A binder to this site on the HicA-like toxin of the HicAB toxin-antitoxin system from Pseudonocardia had to satisfy two kinds of chemistry at once. A helical face placed a methionine and a glycine among charged side chains, while the neighbouring strands mixed nonpolar residues with basic ones. The problem was to cover the nonpolar surface without leaving the nearby charges stripped of water and unpaired. All structures and binding effects described here were predicted by computation, and none was an experimental finding.

The target sequence was: MSKPRDIVKRISREAKRQNLDFALHREGANHTIYTLDGLKIPIPRHRDVNEMTTEGIYRECEQKLGKGWWRR

The starting binder, a 126-residue nanobody, was: QVQLQESGGGLVAAGGSLRLSCAASGNVSNIRLTGWYRQAPGKERELVASITTSGDTYYADSVKGRFTISRDNAKNTVYLAMASLKPEDTAVYYCAAYAVYIDEDDGGDVAVRFYWGQGTQVTVSS

The two are predicted to dock like this:
């Protein structure tokens, strides 16, 4: 299980390392939406996010951060 | 909506093999990642393996080299081939899927959803 804030921190750290913009776009009812170099990334508002959902979110970022970026 | 139906569980002797199947139905085109969790008696549910629609895989260290996850896109089915089974592999195995969709109730933005199957029992006897 991962906290939404830890998922966001990890994406933010890698985006900064790659000099890509990562910013809050909108707070929704069920998700907080971020933009990563123009790509919308939905983060669940739950306290805990399961491992497959965490992996899925990281994979949605691959087109901007690179294949397998969270495994390095 | 997505529905997941497991099959293939049962009783097997240590050292044996078993293949689990997970058939997906409903809005299956939204699925991006399918995998298997397991829950042994007195333990928390743990991720065992997962596979993307393009075939990229993940395995927990405890099953690497013994379990193989695969998919048949034509049948919307994901398999877990389990070999060299040990008594500690005894658990309820759950199919799970991660899906991405447009959430009309949340301003029409992209959203994620997670689905569980009902579970299938695997028992490995010594």
């Amino acid at each position: 299980m991962s906290k939404p804030r830890d998922i966001v921190k990890r994406i933010s750290r890698e985006a900064k390392r790659q000099n890509l913009d990562f910013a809050l776009h909108r707070e929704g009812a069920n998700h907080t939406i971020y933009t990563l170099d123009g790509l919308k990334i939905p983060i669940p508002r739950h306290r805990d996010v399961n491992e497959m959902t965490t992996e899925g979110i990281y994979r949605e970022c691959e087109q901007k951060l690179g294949k397998g970026w969270w495994r390095r | 909506q997505v529905q997941l139906q497991e099959s293939g569980g049962g009783l097997v002797a240590a050292g044996g093999s078993l293949r689990l199947s997970c058939a997906a139905s409903g809005n299956v085109s939204n699925i991006r990642l399918t995998g298997w969790y397991r829950q042994a008696p007195g333990k928390e549910r743990e991720l065992v393996a997962s596979i993307t629609t393009s075939g990229d895989t993940y395995y927990a260290d405890s099953v690497k080299g013994r379990f193989t996850i695969s998919r048949d896109n034509a049948k919307n089915t994901v398999y877990l081939a389990m070999a060299s089974l040990k008594p500690e592999d005894t658990a309820v195995y759950y199919c799970a899927a991660y899906a991405v969709y447009i959430d009309e109730d949340d301003g029409g933005d992209v959203a994620v959803r997670f689905y569980w199957g009902q579970g299938t029992q695997v028992t490995v006897s010594s």

Residues were numbered sequentially along each chain, not by an antibody scheme. Initially, the nanobody's Leu33, Tyr37, Leu47, Ala96 and Phe114 surrounded target Met52, CDR2 met target Glu55 and Arg59, and CDR3 reached across the strands. Each design was made from the running best and compared with it.

## Design 1: L33P and T57M

The pairing of L33P in CDR1 with T57M in CDR2 was predicted to be severely deleterious. Binder Leu33 had lain against target Met52 and Glu55, whereas binder Thr57 only grazed target Arg71. The variant could not be placed reliably on the target, so its contacts were unknown. Proline shortens the side chain and constrains the backbone, which might have mattered, but the two mutations could not be separated.

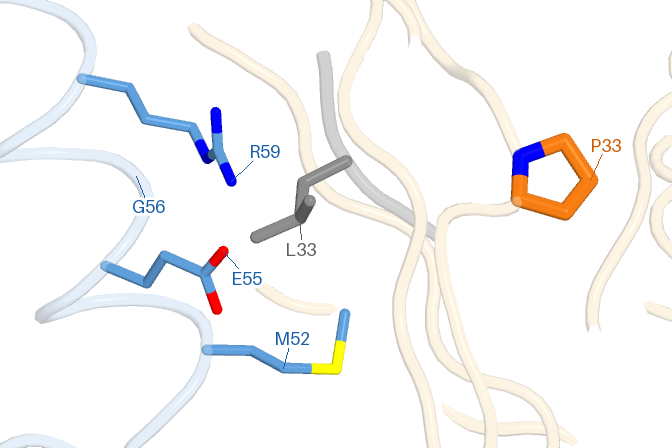
L33P laid onto the earlier pose near target Met52, Glu55, Gly56 and Arg59, with the old side chain gray, the new one orange and the target's residues blue. Only one of the repeated predictions is pictured each time, with dashes for its possible hydrogen bonds; the text follows the consensus of the predictions, so the two can differ.

## Design 2: L33N

On its own, L33N was predicted to impair binding. Asparagine still touched target Met52 but lacked the leucine's contact with target Glu55. Binder Ser50 also lost its hydrogen bond to that glutamate and rested against the methionine instead. A polar amide was probably a poorer cover for this part of the helix than a branched hydrocarbon of similar size.

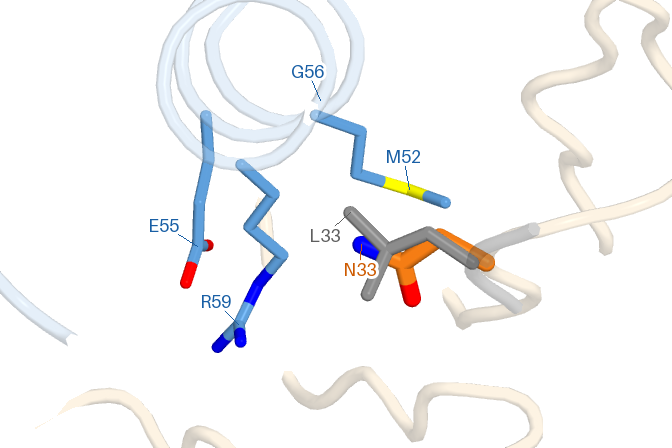
L33N beside target Met52, Glu55, Gly56 and Arg59.

## Design 3: L33D and Y98R

For L33D together with Y98R in CDR3, the predicted effect was strongly negative. The original leucine had covered target Met52 and Glu55, and the tyrosine target Thr53 and Gly56. No dependable arrangement of the complex emerged. Aspartate might have been repelled by target Glu55, and arginine would have put a charge over uncharged surface, but neither explanation was tested alone.

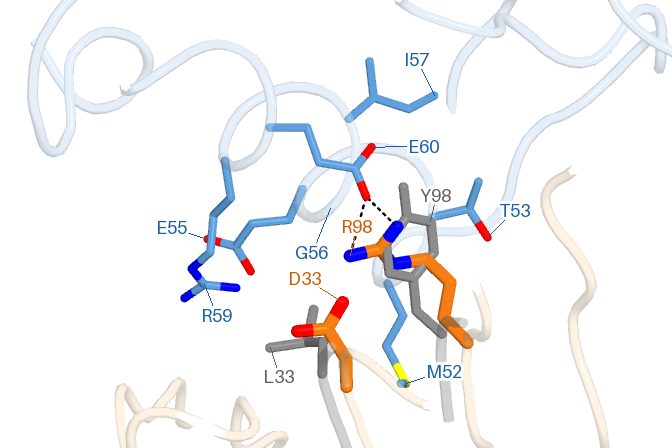
Y98R and L33D with the target residues from Met52 to Glu60 that lie nearby, including Glu55, Gly56 and Arg59.

## Design 4: A97F

The CDR3 mutation A97F was predicted to be highly damaging. Both alanine and phenylalanine made only marginal contact with target Met52, so the contacts did not explain the result. One possibility was that the ring crowded the nanobody's own structure at the base of the loop.

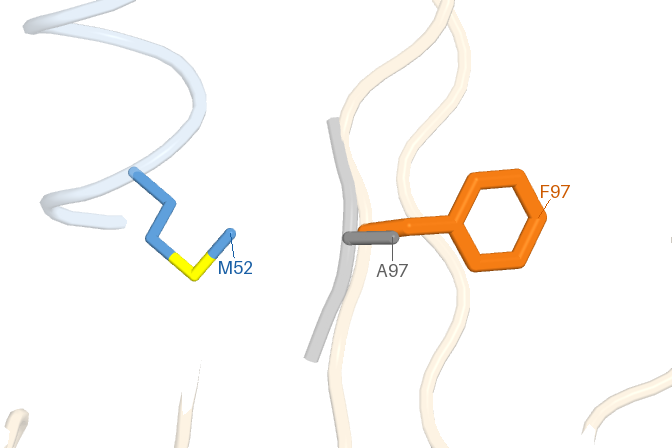
A97F near target Met52.

## Design 5: L33P and F114Y

Combining L33P with F114Y in CDR3 was predicted to impair binding greatly. Binder Leu33 and Phe114 had both bordered target Met52, with the phenylalanine also against target Asn50. The position of the variant on the target remained uncertain. Altering two neighbours of the methionine might have disrupted its enclosure, although the share of each mutation was unknown.

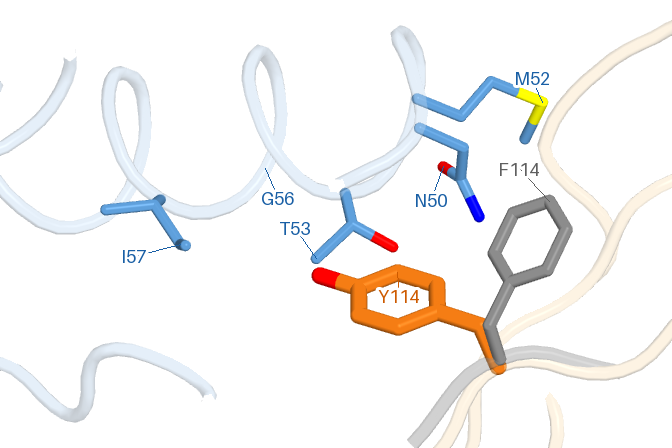
F114Y laid onto the earlier pose beside target Asn50, Met52, Thr53, Gly56 and Ile57.

## Design 6: L33Y

L33Y was predicted to be strongly deleterious. The binder shifted, and the tyrosine lay on target Gly56 and Arg59 instead of Met52 and Glu55. Framework Tyr37 lost its hydrogen bonds to target Glu51 and the Met52 backbone. Binder Arg32 reached target Glu60 and the Lys40 backbone, evidently without compensating. Taken with L33N, this suggested that the position needed a nonpolar side chain of moderate size.

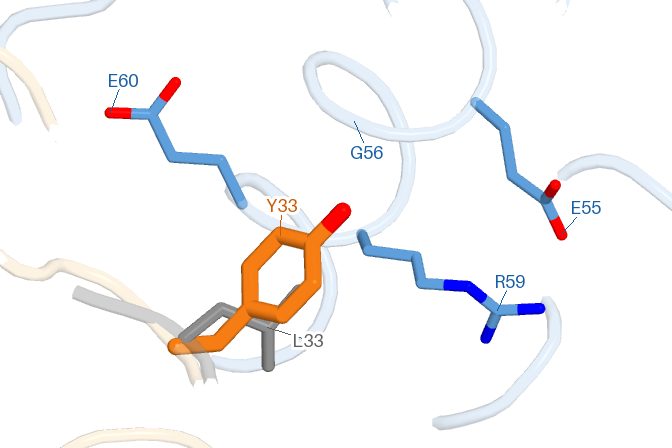
L33Y, with the old binder laid onto the new pose, near target Glu55, Gly56, Arg59 and Glu60.

## Design 7: Y58N

The CDR2 mutation Y58N was predicted to be beneficial. Old and new side chains alike only brushed target Glu55 and Arg71, so no new contact accounted for the gain. A small amide, able to donate and accept hydrogen bonds, might have suited these opposite charges better than a bulky ring. This design became the running best.

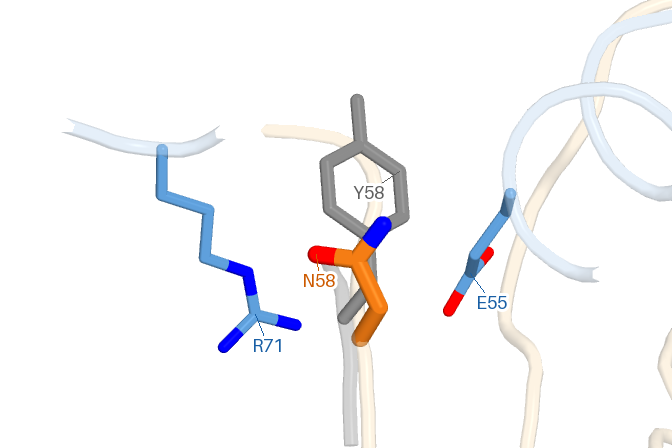
Y58N beside target Glu55 and Arg71.

## Design 8: F114H

With F114H, the predicted effect was negative. Histidine formed hydrogen bonds to target Asn50 and Thr53 but gave up the phenylalanine's contact with target Met52. Binder Leu47 also left the methionine, although Tyr98 now touched it, and binder Tyr37 lost its hydrogen bond to target Glu51. The new polar interactions apparently did not repay these losses.

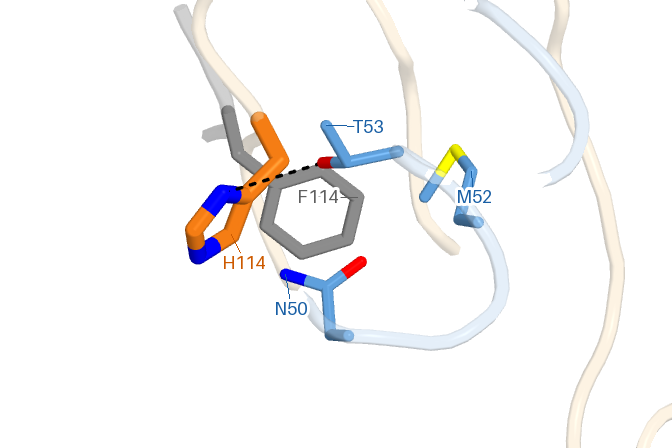
F114H among target Asn50, Met52 and Thr53.

## Design 9: G35S

In CDR1, G35S was predicted to be severely damaging. The glycine had lain just within reach of target Met52, whereas serine made no persistent contact with the target. The binder moved, separating its Leu33 from target Met52 and Glu55 and breaking the hydrogen bond from its Tyr37 to target Glu51. New contacts, including one from binder Asn58 to target Glu62, accompanied the shift. Having no side chain, glycine probably left room that the methionine needed.

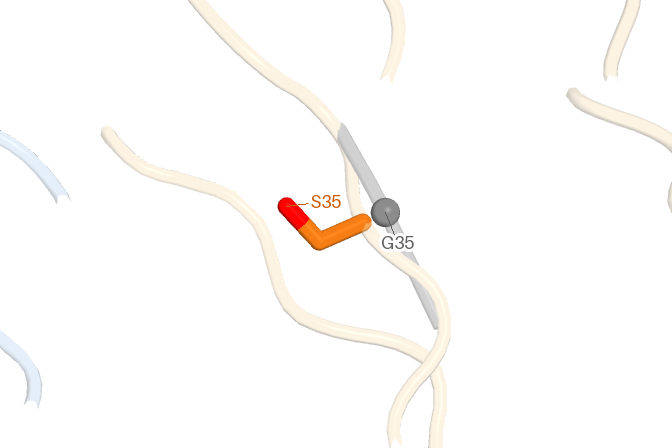
G35S, with the old binder laid onto the new pose and no target residue close enough to be drawn.

## Design 10: A97L

A large negative effect was predicted for A97L. Leucine, like the alanine it replaced, scarcely met target Met52, and the contacts again offered no explanation. Since both aromatic and aliphatic replacements fared badly, added bulk seemed the likeliest cause.

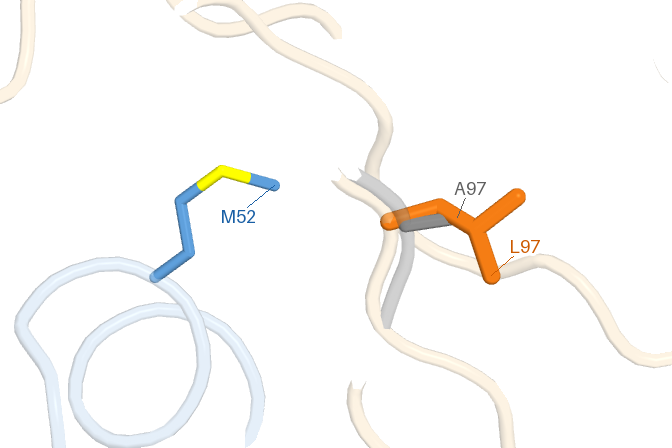
A97L near target Met52.

## Design 11: T52S and I102R

Together, T52S in CDR2 and I102R in CDR3 were predicted to improve binding. Serine kept the threonine's contact with target Arg59. Binder Ile102 had made no lasting contact, but arginine formed a salt bridge with target Glu60 and a hydrogen bond to the target Lys40 backbone, linking helix and strand. Elsewhere in CDR3, Val100 gained contact with target Glu60, the Asp106 backbone switched from target Arg26 to Lys40, and Asp109 lost its salt bridge to that lysine. The long, cationic arginine offered a plausible reason for the gain, though it was not tested alone. Both mutations were carried forward in the new running best.

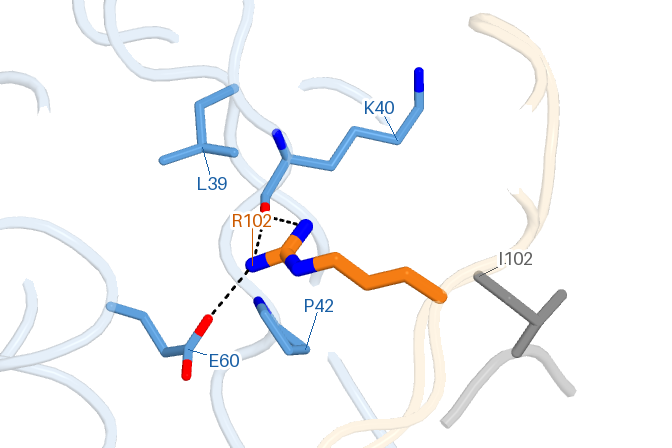
I102R with target Leu39, Lys40, Pro42 and Glu60.

## Design 12: V100I and F114N

The CDR3 pair V100I and F114N was predicted to be highly deleterious. Isoleucine kept the valine's contact with target Glu60 and added target Pro42. Asparagine hydrogen-bonded to target Thr53 but abandoned the packing against target Asn50 and Met52, and binder Tyr37 lost its bond to target Glu51. The resemblance to F114H cast suspicion on the asparagine, although this design alone could not establish that.

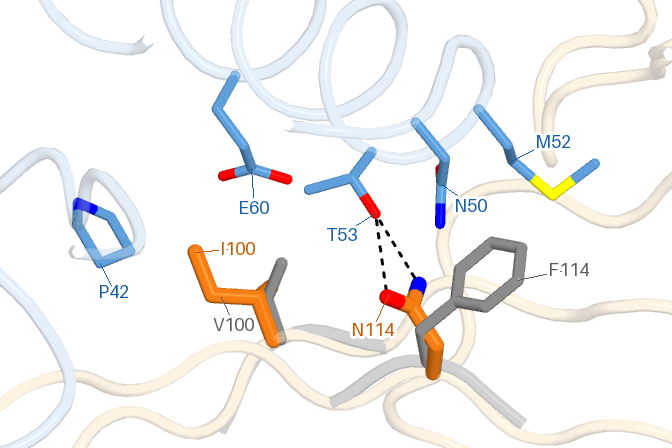
F114N and V100I with target Pro42, Asn50, Met52, Thr53 and Glu60.

## Design 13: R102F and G107N

Introducing R102F and G107N into CDR3 was predicted to impair binding. Phenylalanine could not reproduce the arginine's bonds to target Glu60 and the Lys40 backbone, and found no stable contact. Asparagine rested on target Arg26, whereas the glycine had only skirted target Lys40. The binder Asp106 backbone also lost its bond to that lysine. The result was consistent with a useful arginine, but replacing a flexible glycine might also have been costly.

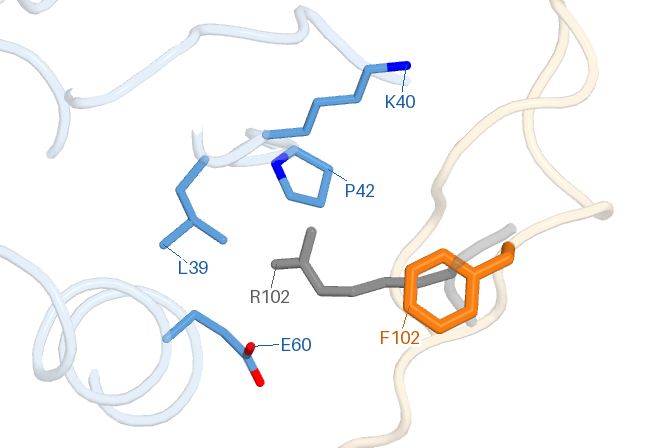
R102F near target Leu39, Lys40, Pro42 and Glu60.

## Design 14: F114L

F114L was predicted to be neutral. Leucine preserved the packing against target Asn50 and Met52, suggesting that nonpolar contact mattered more here than aromaticity. Binder Tyr37 gained a hydrogen bond to target Asn50, and binder Asp106 moved from target Lys40 toward Gly28 and Ala29. Binder Arg102 lost its bonds to target Glu60 and Lys40 without a net penalty, a reason not to regard them as indispensable. The running best retained Phe114.

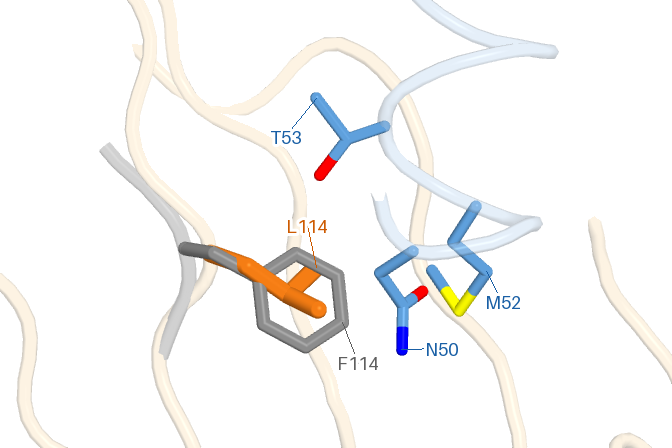
F114L among target Asn50, Met52 and Thr53.

## Design 15: V100I

Taken alone, V100I was predicted to be tolerated, with no appreciable gain, and was not adopted. The extra carbon again reached target Pro42 while contact with Glu60 persisted, but binder Val112 lost its packing against target His31. This result pointed to F114N as the main source of the damage in design 12.

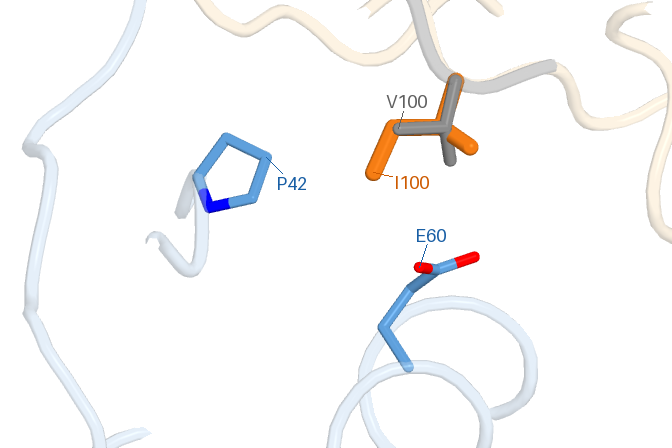
V100I beside target Pro42 and Glu60.

## Design 16: Y98F

Y98F was predicted to be advantageous. The ring stayed on target Thr53 and Gly56 and also reached target Ile57. A glycine leaves the helix surface open to a flat ring, and removing the hydroxyl probably allowed a better nonpolar fit. The gain came despite the loss of a salt bridge from binder Asp56 to target Lys67 and of binder Val112's packing on target His31. The mutation was kept in the new running best.

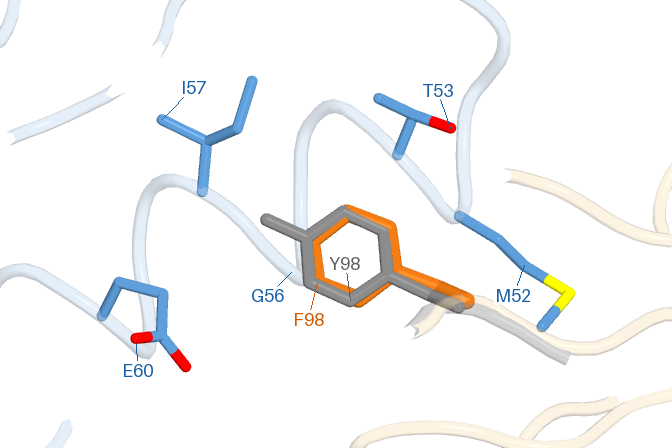
Y98F with target Met52, Thr53, Gly56, Ile57 and Glu60.

## Design 17: G108S and F114Y

For G108S and F114Y, both in CDR3, the predicted effect was strongly negative. Serine remained at the fringe of target Arg26 and Lys40, as glycine had been, and also brushed His25. Tyrosine lost the contact with target Met52 and only grazed Asn50 and Thr53. Binder Asn58 lost the hydrogen bonds to target Glu55 and Arg71 that it made in the running best. A poorly accommodated hydroxyl would fit the other results at position 114, but the serine could not be excluded as a cause.

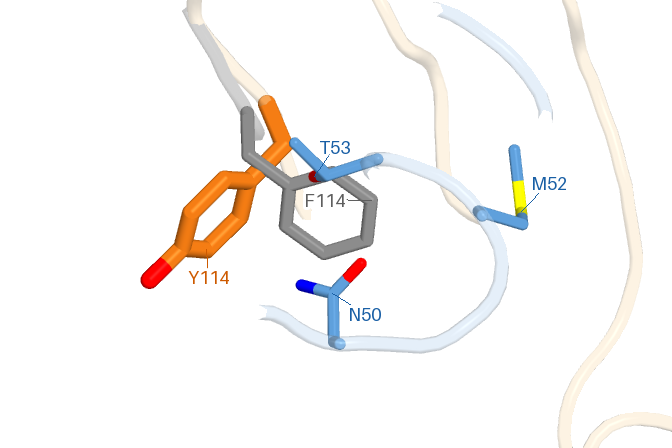
F114Y near target Asn50, Met52 and Thr53.

## The resulting binder

Design 16 was the best overall. It carried T52S, Y58N, Y98F and I102R, had a confidently modelled interface, and was predicted to bind far better than the starting nanobody.

Its sequence was: QVQLQESGGGLVAAGGSLRLSCAASGNVSNIRLTGWYRQAPGKERELVASISTSGDTNYADSVKGRFTISRDNAKNTVYLAMASLKPEDTAVYYCAAFAVYRDEDDGGDVAVRFYWGQGTQVTVSS

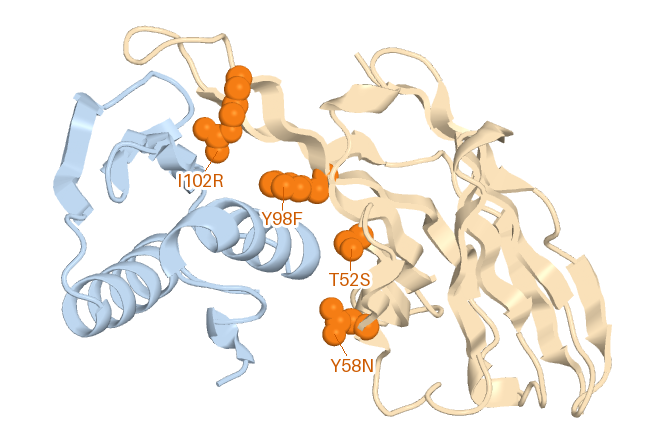
The whole final complex, with the target pale blue, the binder pale orange and the side chains that differ from the start as orange spheres.

The predictions favored, above all, a close nonpolar enclosure of target Met52, formed by binder Leu33, Tyr37, Leu47, Ala96 and Phe114, with Tyr37 also hydrogen-bonding to target Glu51 and the Met52 backbone. Position 33 did best with leucine, position 114 accepted phenylalanine or leucine, and position 98 preferred phenylalanine to tyrosine over target Thr53, Gly56 and Ile57.

Around this centre, the favored design matched the target's charges with polar partners. Binder Ser50 and Asn58 met target Glu55, Asn58 also met Arg71, and binder Asp56 and Asp109 paired with target Arg59 and Arg26, respectively. Binder Arg32 and Arg102 paired with target Glu60, though the benefit of Arg102 was never isolated. Binder Val110 and Val112 covered the strands around target Pro42, and position 100 accepted valine or isoleucine. The predictions argued against enlarging binder Gly35 or Ala97, placing a bulky ring at position 33, or trading nonpolar contact with target Met52 for polar side chains, even those that formed new hydrogen bonds.